# Side-chain preferences of a nanobody designed against a phage tail assembly protein

The target is a phage tail assembly protein from Betaproteobacteria, and the sequence used here may represent one domain of it.

Target sequence: MTKITLKKPIKTPSGEVKAITLTREPTRRDLKAAQQITSNEEDQVWHMICSLSAEKLTIEDTEELTLADMRQVMDTFRKVSGLGD

Starting binder, a 125-residue nanobody (VHH): DVQLVESGGGLVQPGGSLRLSCAASGRILPLYDTGWFRQAPGKEREFVVAILANDRTYDAVSLEGRFTISRDNAKNTVYLQINSLRPEDTAVYYCASRFGLRATIDSFLRRISYWGQGTLVTVSS

In silico complex, binder last:
């Protein structure tokens, strides 16, 4: 479980989200599920982030991230997934 | 769904400098591996320089450090600074990009997802 505290909380229809908590490591099953939704590599990753989030984020919620927080979340996902470097 | 537009090419004298721009739309470049390639007439396209999603930069050793890449995140734009221009630098310069999940130079060079249309740099002899 890995928590990313947002520098700027985002507003969602279900309330204010101050952090994104990845509840577990992504698996090959998670990737395959994302690939069934979209062929775009970036979008696959956002789908996985949302599905792993304790905050139950939607893709639309991620559009509210500042660019700085967006990058922080992606950097953390790379670390959790073991895909970076 | 990433569109890359190069600008800044033109005619320059040997020894001069030039800055090329690659403006992106559709996606946010800090999440992407982005770089420059060039193709001289009659030659194969060759790698010049890249800045990866993890901020690491790589350049082709044969270019002797004359080519520097940078990224302006606020403008979603990548720049190529070319110094000490030589006639052999005459080429069409292409911006190239790929989603930077692995953020390694090998993954970037193996598969480019998006290419710009190119901007011509001519170094007068």
């Amino acid at each position: 479980m890995t928590k990313i505290t947002l520098k700027k909380p985002i507003k969602t229809p279900s309330g204010e989200v101050k952090a994104i908590t990845l509840t577990r490591e992504p698996t090959r099953r998670d990737l395959k599920a994302a690939q069934q939704i979209t062929s775009n590599e970036e979008d696959q990753v956002w789908h996985m982030i949302c599905s792993l989030s304790a905050e139950k984020l939607t893709i639309e919620d991620t559009e509210e991230l500042t660019l700085a927080d967006m990058r922080q979340v992606m950097d953390t996902f790379r670390k959790v997934s073991g895909l970076g470097d | 769904d990433v569109q890359l537009v190069e600008s800044g090419g033109g005619l320059v004298q040997p020894g001069g400098s030039l800055r090329l721009s690659c403006a992106a739309s559709g996606r946010i470049l800090p999440l992407y591996d982005t770089g420059w390639f060039r193709q001289a007439p009659g030659k194969e396209r060759e790698f010049v320089v890249a800045i990866l999603a993890n901020d690491r930069t790589y350049d082709a050793v044969s270019l002797e450090g004359r080519f520097t890449i940078s990224r302006d995140n606020a403008k979603n734009t990548v720049y190529l600074q070319i110094n000490s221009l030589r006639p052999e630098d005459t080429a069409v310069y292409y911006c190239a990009s790929r989603f930077g999940l692995r953020a390694t130079i090998d993954s970037f060079l193996r598969r480019i997802s998006y290419w710009g249309q190119g901007t011509l740099v001519t170094v007068s002899s």

Residues are numbered sequentially along each chain, not by an antibody scheme. The site on the target is largely helical. Its nonpolar residues, including Val45, Leu67, Met70, Met74, Phe77 and Leu83, are accompanied by an acidic stretch from Glu41 to Asp43, the basic Arg71 and Arg78, and the terminal Asp85.

Each candidate is made from, and compared with, the best design so far, termed the incumbent. All structures and changes in binding come from computation, not from measurement.

1. If L31D/Y32F/Y114P is introduced into the binder, binding is predicted to weaken greatly. In the starting design, CDR1 residue Leu31 rests on target Met70 and Met74, Tyr32 hydrogen-bonds to target Glu42, and Tyr114 in CDR3 grazes target Asn40. The candidate cannot be placed reliably on the target. Adding charge beside the methionines or removing the Tyr32 hydroxyl could be costly, but no single edit can be blamed.

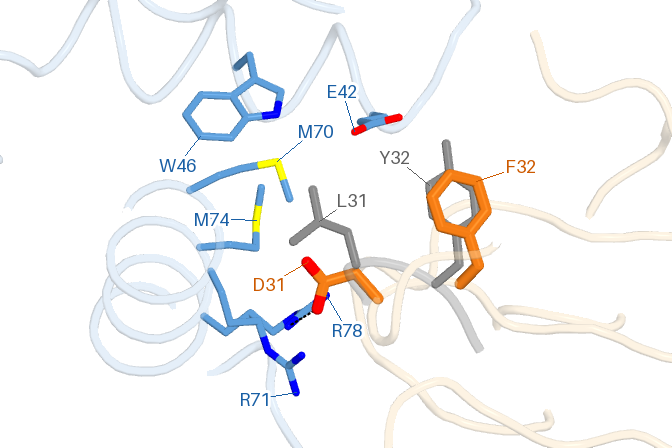
Binder edits L31D/Y32F, with old side chains in gray, new ones in orange, and target residues including Glu42, Met70 and Met74 in blue. Dashes in these pictures mark polar contacts in a single prediction; the text follows the consensus of the predictions, so the two can differ.

2. After F99L, the binder is expected to bind far more loosely. Phe99 in CDR3 lies against target Glu41, Glu42, Val45 and Met74, whereas the leucine candidate yields no dependable model of the complex. Since leucine is also hydrophobic, the broad, flat ring is probably needed to span these residues.

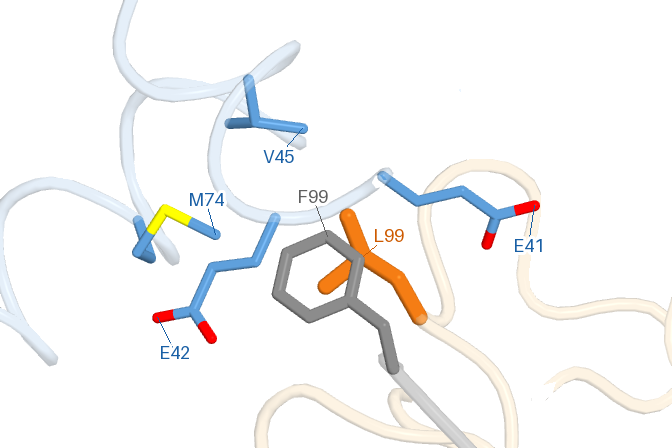
Binder edit F99L with target Glu41, Glu42, Val45 and Met74.

3. As far as predicted binding goes, L31S/R56Y/G100S is highly detrimental. In the incumbent, Leu31 covers the target's methionine pair, Arg56 in CDR2 forms a salt bridge with target Asp85, and Gly100 in CDR3 makes a backbone hydrogen bond to target Arg78. The candidate's position on the target is uncertain, and the effects of its edits cannot be separated.

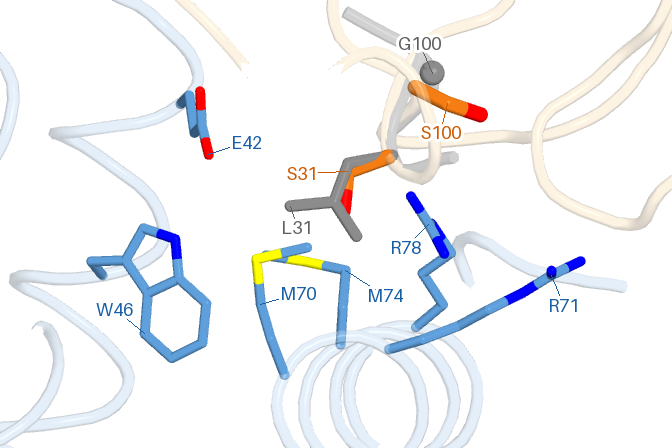
Binder edits L31S/G100S with target residues including Met70, Met74 and Arg78.

4. For L31D alone, the computed verdict is that it destabilizes binding. The aspartate still meets target Met74 but loses the contact that leucine makes with target Met70. A short, charged side chain presumably covers this nonpolar patch poorly and pays a penalty for shedding water there.

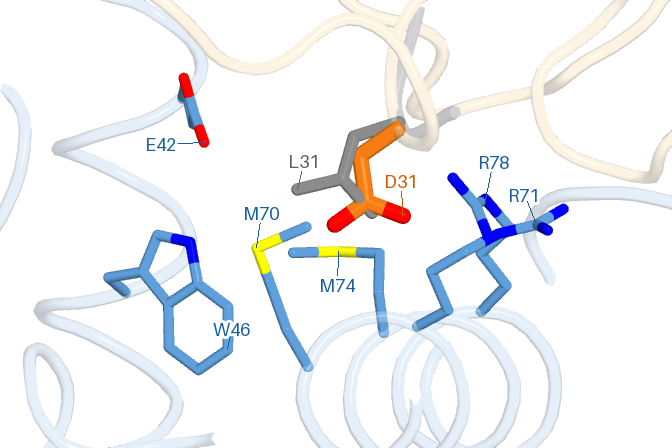
Binder edit L31D with target residues including Met70 and Met74.

5. Taken alone, R111H is predicted to leave binding about as tight as in the incumbent. Arg111 in CDR3 only brushes target Glu41, and histidine makes no lasting contact, so this marginal pairing of opposite charges appears to contribute little. The starting design remains the incumbent.

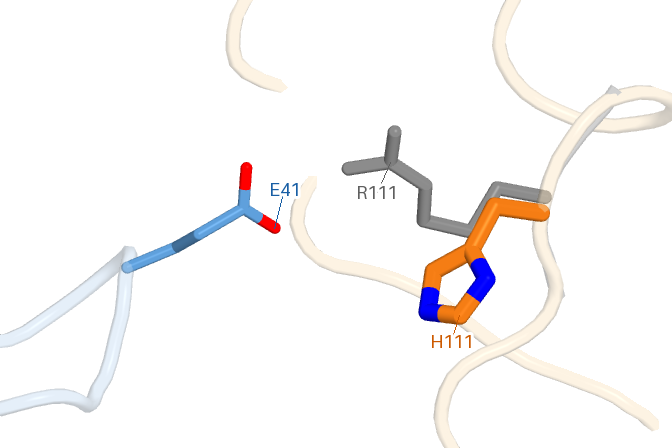
Binder edit R111H with target Glu41.

6. What L31F/G100V/L101Y does to modelled binding is reduce it sharply. Besides Leu31, it replaces Gly100 and Leu101 in CDR3, which both make backbone hydrogen bonds to target Arg78, with Leu101 also resting on target Phe77 and Leu83. Every edit adds bulk, so crowding is plausible, but no trustworthy bound arrangement emerges to confirm it.

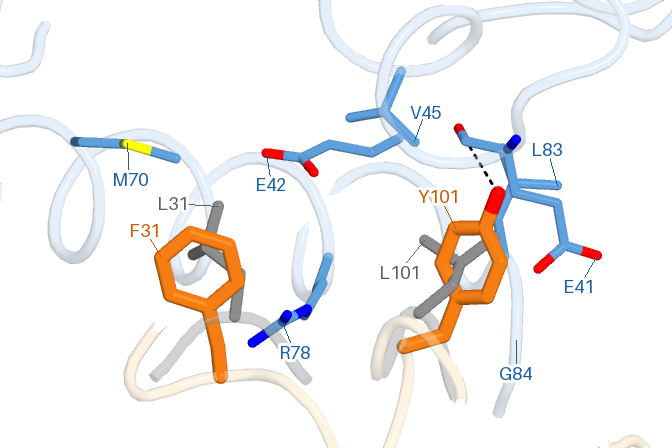
Binder edits L31F/L101Y with target residues including Val45, Met70, Arg78 and Leu83.

7. If P30I is introduced, binding is predicted to improve. Both proline and isoleucine at this CDR1 position lie against target Arg71, so the contacts alone do not explain the gain. Isoleucine may cover the aliphatic part of the arginine more fully. The edit is carried forward.

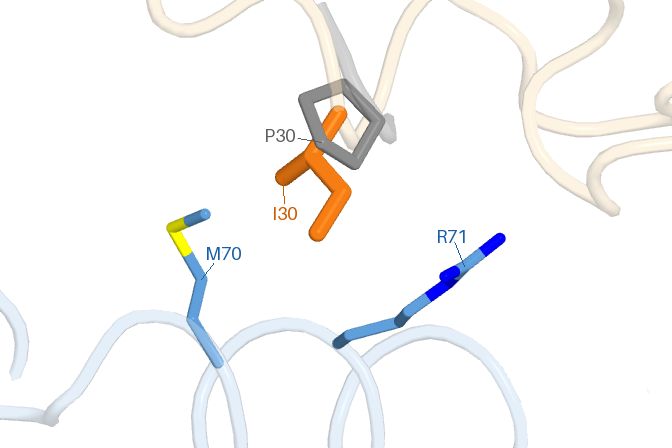
Binder edit P30I with target Met70 and Arg71.

8. After A103L, the binder is expected to bind more tightly. Ala103 in CDR3 scarcely reaches target Arg78 and Asp85, whereas leucine settles against target Arg78 and Gly84. The longer side chain probably turns a glancing approach into useful buried surface. A103L joins P30I in the incumbent.

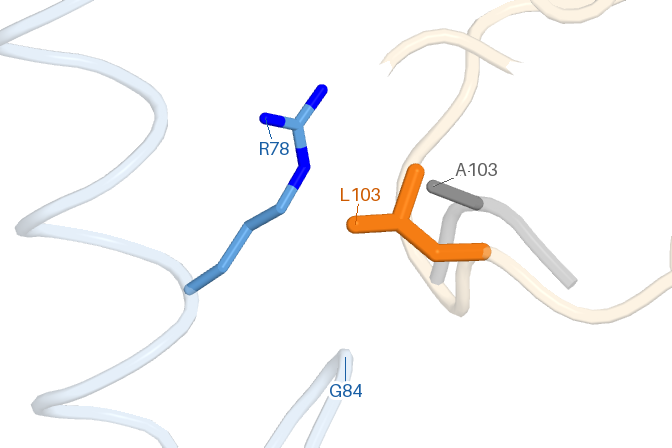
Binder edit A103L with target Arg78 and Gly84.

9. As far as computed binding goes, I28P/R102H/S107V is beneficial. In CDR1, Ile28 contacts target Leu67 and Met70, while proline retains only Met70. In CDR3, Arg102 grazes target Gly84, histidine adds equally faint contacts with target Glu41 and Leu83, and neither Ser107 nor Val107 engages the target steadily. These contacts do not account for the improvement, which cannot be assigned to any one edit. All three enter the incumbent.

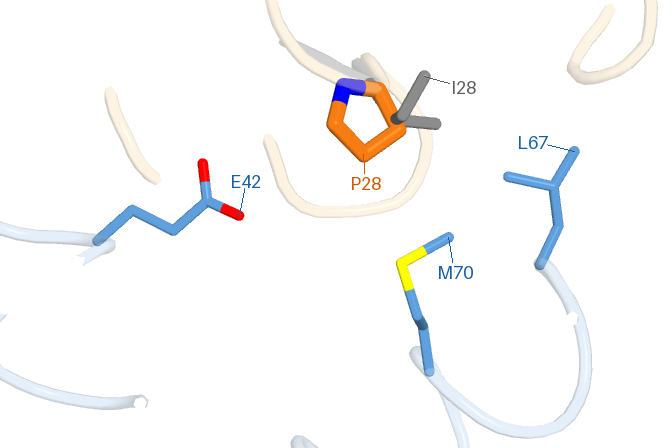
Binder edit I28P with target Glu42, Leu67 and Met70.

10. For D55Y, the predicted verdict is a less stable complex. Asp55 in CDR2 forms a salt bridge with target Arg71, whereas tyrosine merely lies against it. Although binder Pro28 gains a contact with target Leu67, the added packing apparently does not repay the lost charge pairing. The aspartate may also offset the binder's own Arg71, a framework residue close to the like-charged target Arg71.

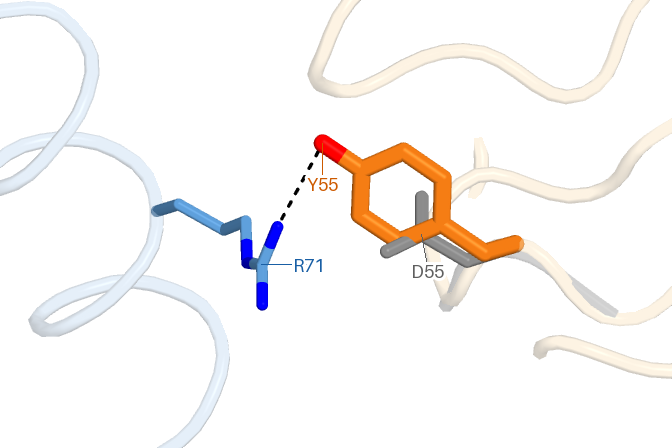
Binder edit D55Y with target Arg71.

11. Taken alone, L31F gives a candidate expected to bind much less tightly than the incumbent. Leucine contacts target Met70 and Met74, while phenylalanine keeps Met70 but trades Met74 for target Leu67 and Arg71. Binder Pro28 also loses its contact with target Met70. The ring seems too large for the space leucine occupies, so hydrophobicity alone is probably insufficient here.

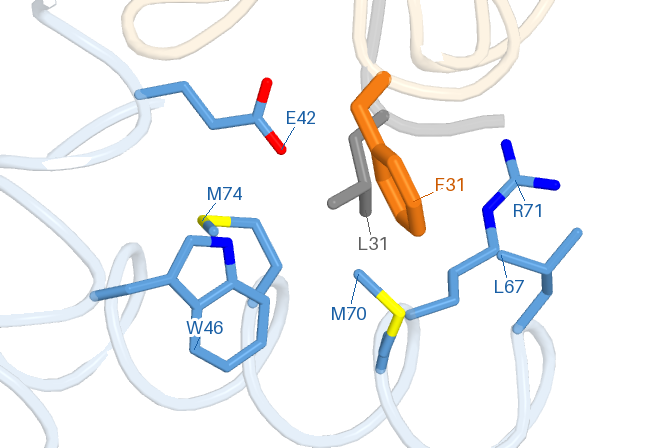
Binder edit L31F with target residues including Leu67, Met70, Arg71 and Met74.

12. What L31Q does to predicted binding is reduce it severely. Like leucine, glutamine contacts target Met70 and Met74, and it adds a hydrogen bond to the Met70 backbone, while binder Pro28 picks up target Leu67. The contacts alone therefore do not explain the loss. A reasonable inference is that burying a polar amide among nonpolar side chains costs more than the hydrogen bond returns.

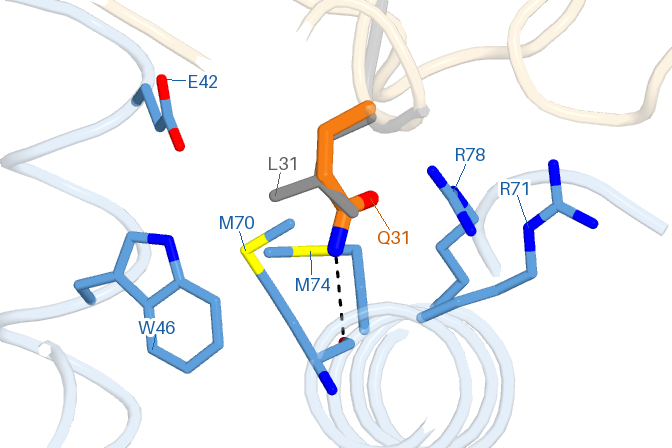
Binder edit L31Q with target residues including Trp46, Met70 and Met74.

13. If Y32V is introduced, modelled binding weakens greatly. Tyr32 both lies against target Glu42 and hydrogen-bonds to it, whereas valine, shorter and without a hydroxyl, maintains no target contact. Elsewhere, binder Pro28 and Leu31 gain target Leu67 and Trp46, respectively, and binder Leu103 loses target Gly84. These shifts suggest that the tyrosine also helps to position the binder.

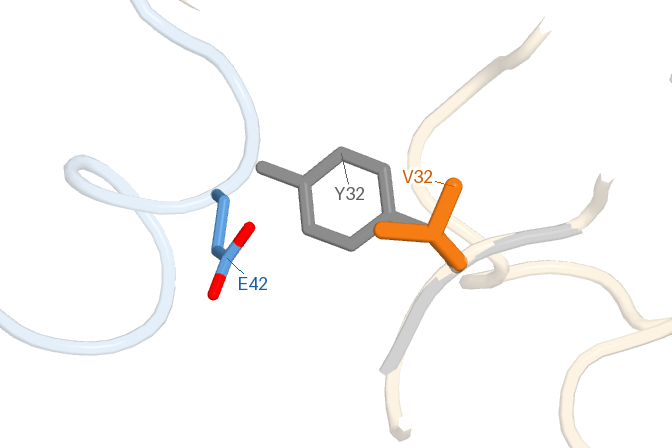
Binder edit Y32V with target Glu42.

14. After L101T, the binder is predicted to bind more loosely. In the incumbent, Leu101 sits among target Val45, Phe77 and Leu83 and makes a backbone hydrogen bond to target Arg78. Threonine loses that bond and only skims target Glu41, Arg78, Leu83 and Gly84. It is probably too short and too polar for this hydrophobic cluster.

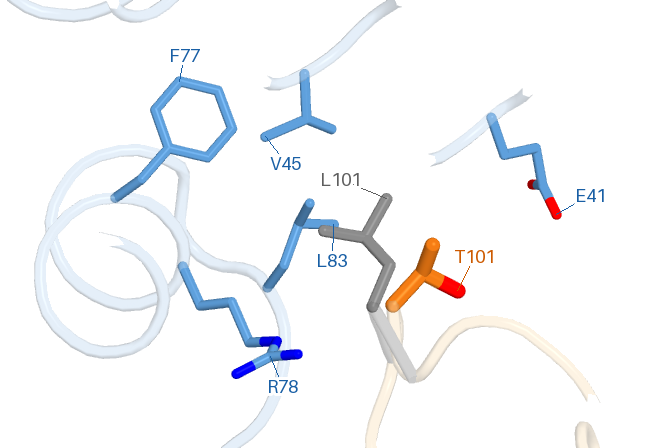
Binder edit L101T with target residues including Val45, Phe77, Arg78 and Leu83.

15. As far as expected binding goes, L103R is neutral. Arginine keeps leucine's packing against target Arg78, loses target Gly84 and forms a salt bridge with target Asp75. A backbone hydrogen bond to target Arg78 also passes from binder Gly100 to His102. Because the new positive charge lies near that same arginine, repulsion may cancel the benefit of the salt bridge. The incumbent keeps Leu103.

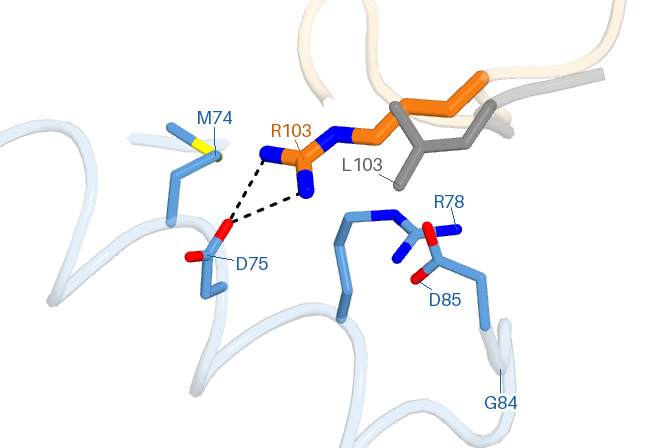
Binder edit L103R with target residues including Asp75, Arg78 and Gly84.

16. For I30S, the computed verdict is weaker binding. In the current incumbent, Ile30 reaches target Leu67 as well as Arg71, and serine retains only Arg71. Binder Pro28 gains target Leu67, while binder Leu31 exchanges target Met74 for Arg71. Together with P30I, this suggests that a larger nonpolar side chain suits position 30.

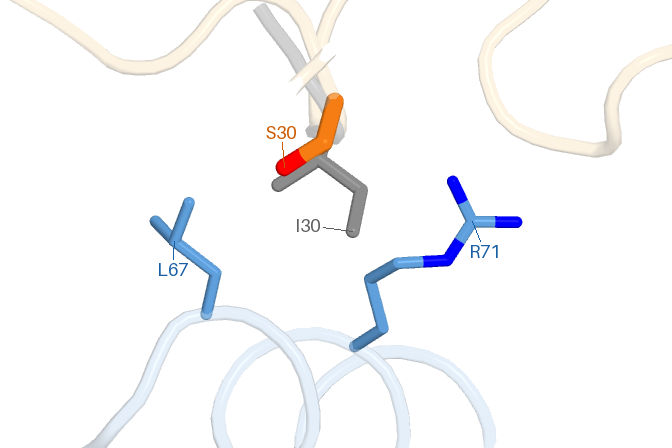
Binder edit I30S with target Leu67 and Arg71.

17. Taken alone, L31I yields a candidate predicted to bind about as tightly as the incumbent. Isoleucine preserves the contacts with target Met70 and Met74 and adds one with target Glu42. Unlike the other replacements tried here, it matches leucine in both size and aliphatic character, which probably explains why it is tolerated. The incumbent keeps Leu31.

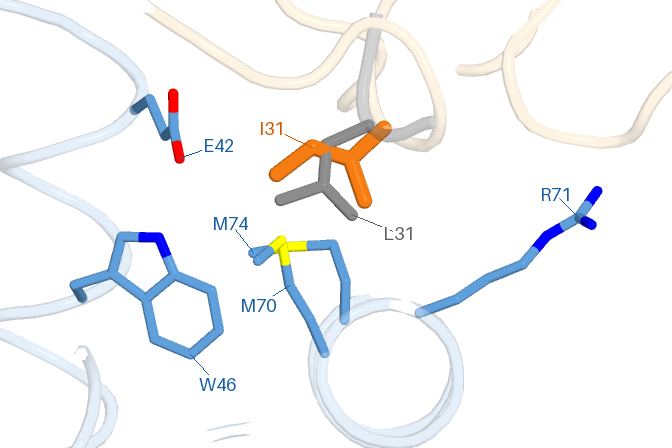
Binder edit L31I with target residues including Glu42, Met70 and Met74.

The best design overall is candidate 9, which carries I28P/P30I/R102H/A103L/S107V. It is predicted to bind far better than the starting design, and its interface is modelled with confidence.

Final sequence: DVQLVESGGGLVQPGGSLRLSCAASGRPLILYDTGWFRQAPGKEREFVVAILANDRTYDAVSLEGRFTISRDNAKNTVYLQINSLRPEDTAVYYCASRFGLHLTIDVFLRRISYWGQGTLVTVSS

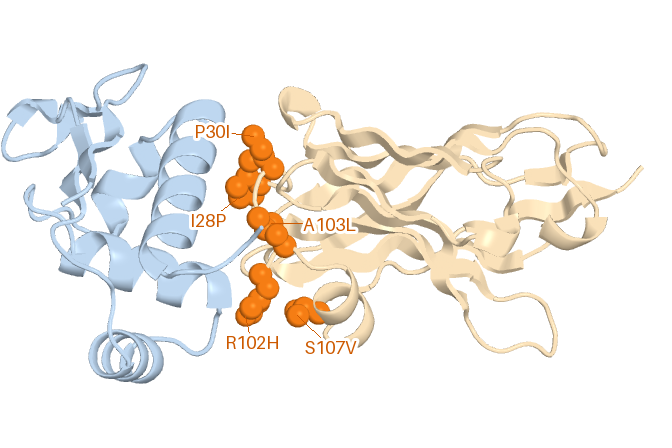
The whole final complex, with the target in pale blue, the binder in pale orange and side chains that differ from the start as orange spheres.

Against this target, the predictions favor an interface carried by binder positions 31, 32, 99 and 101. Position 31 calls for leucine or isoleucine against target Met70 and Met74, and position 32 for a tyrosine that reaches target Glu42. Phenylalanine is preferred at 99, spanning target Glu41, Glu42, Val45 and Met74, and leucine at 101, beside target Val45, Phe77 and Leu83. Around this core, predicted binding gains from larger aliphatic side chains, namely isoleucine at 30 and leucine at 103, although arginine serves about equally well at 103.

The predictions also favor aspartate at binder position 55, opposite target Arg71. Binder Arg27, Arg56 and Arg98 pair with the target's acidic residues in the final model, though none is tested in isolation. The changes to avoid are polar, charged or aromatic residues at 31, smaller side chains at 30, 32, 99 and 101, and loss of the negative charge at 55.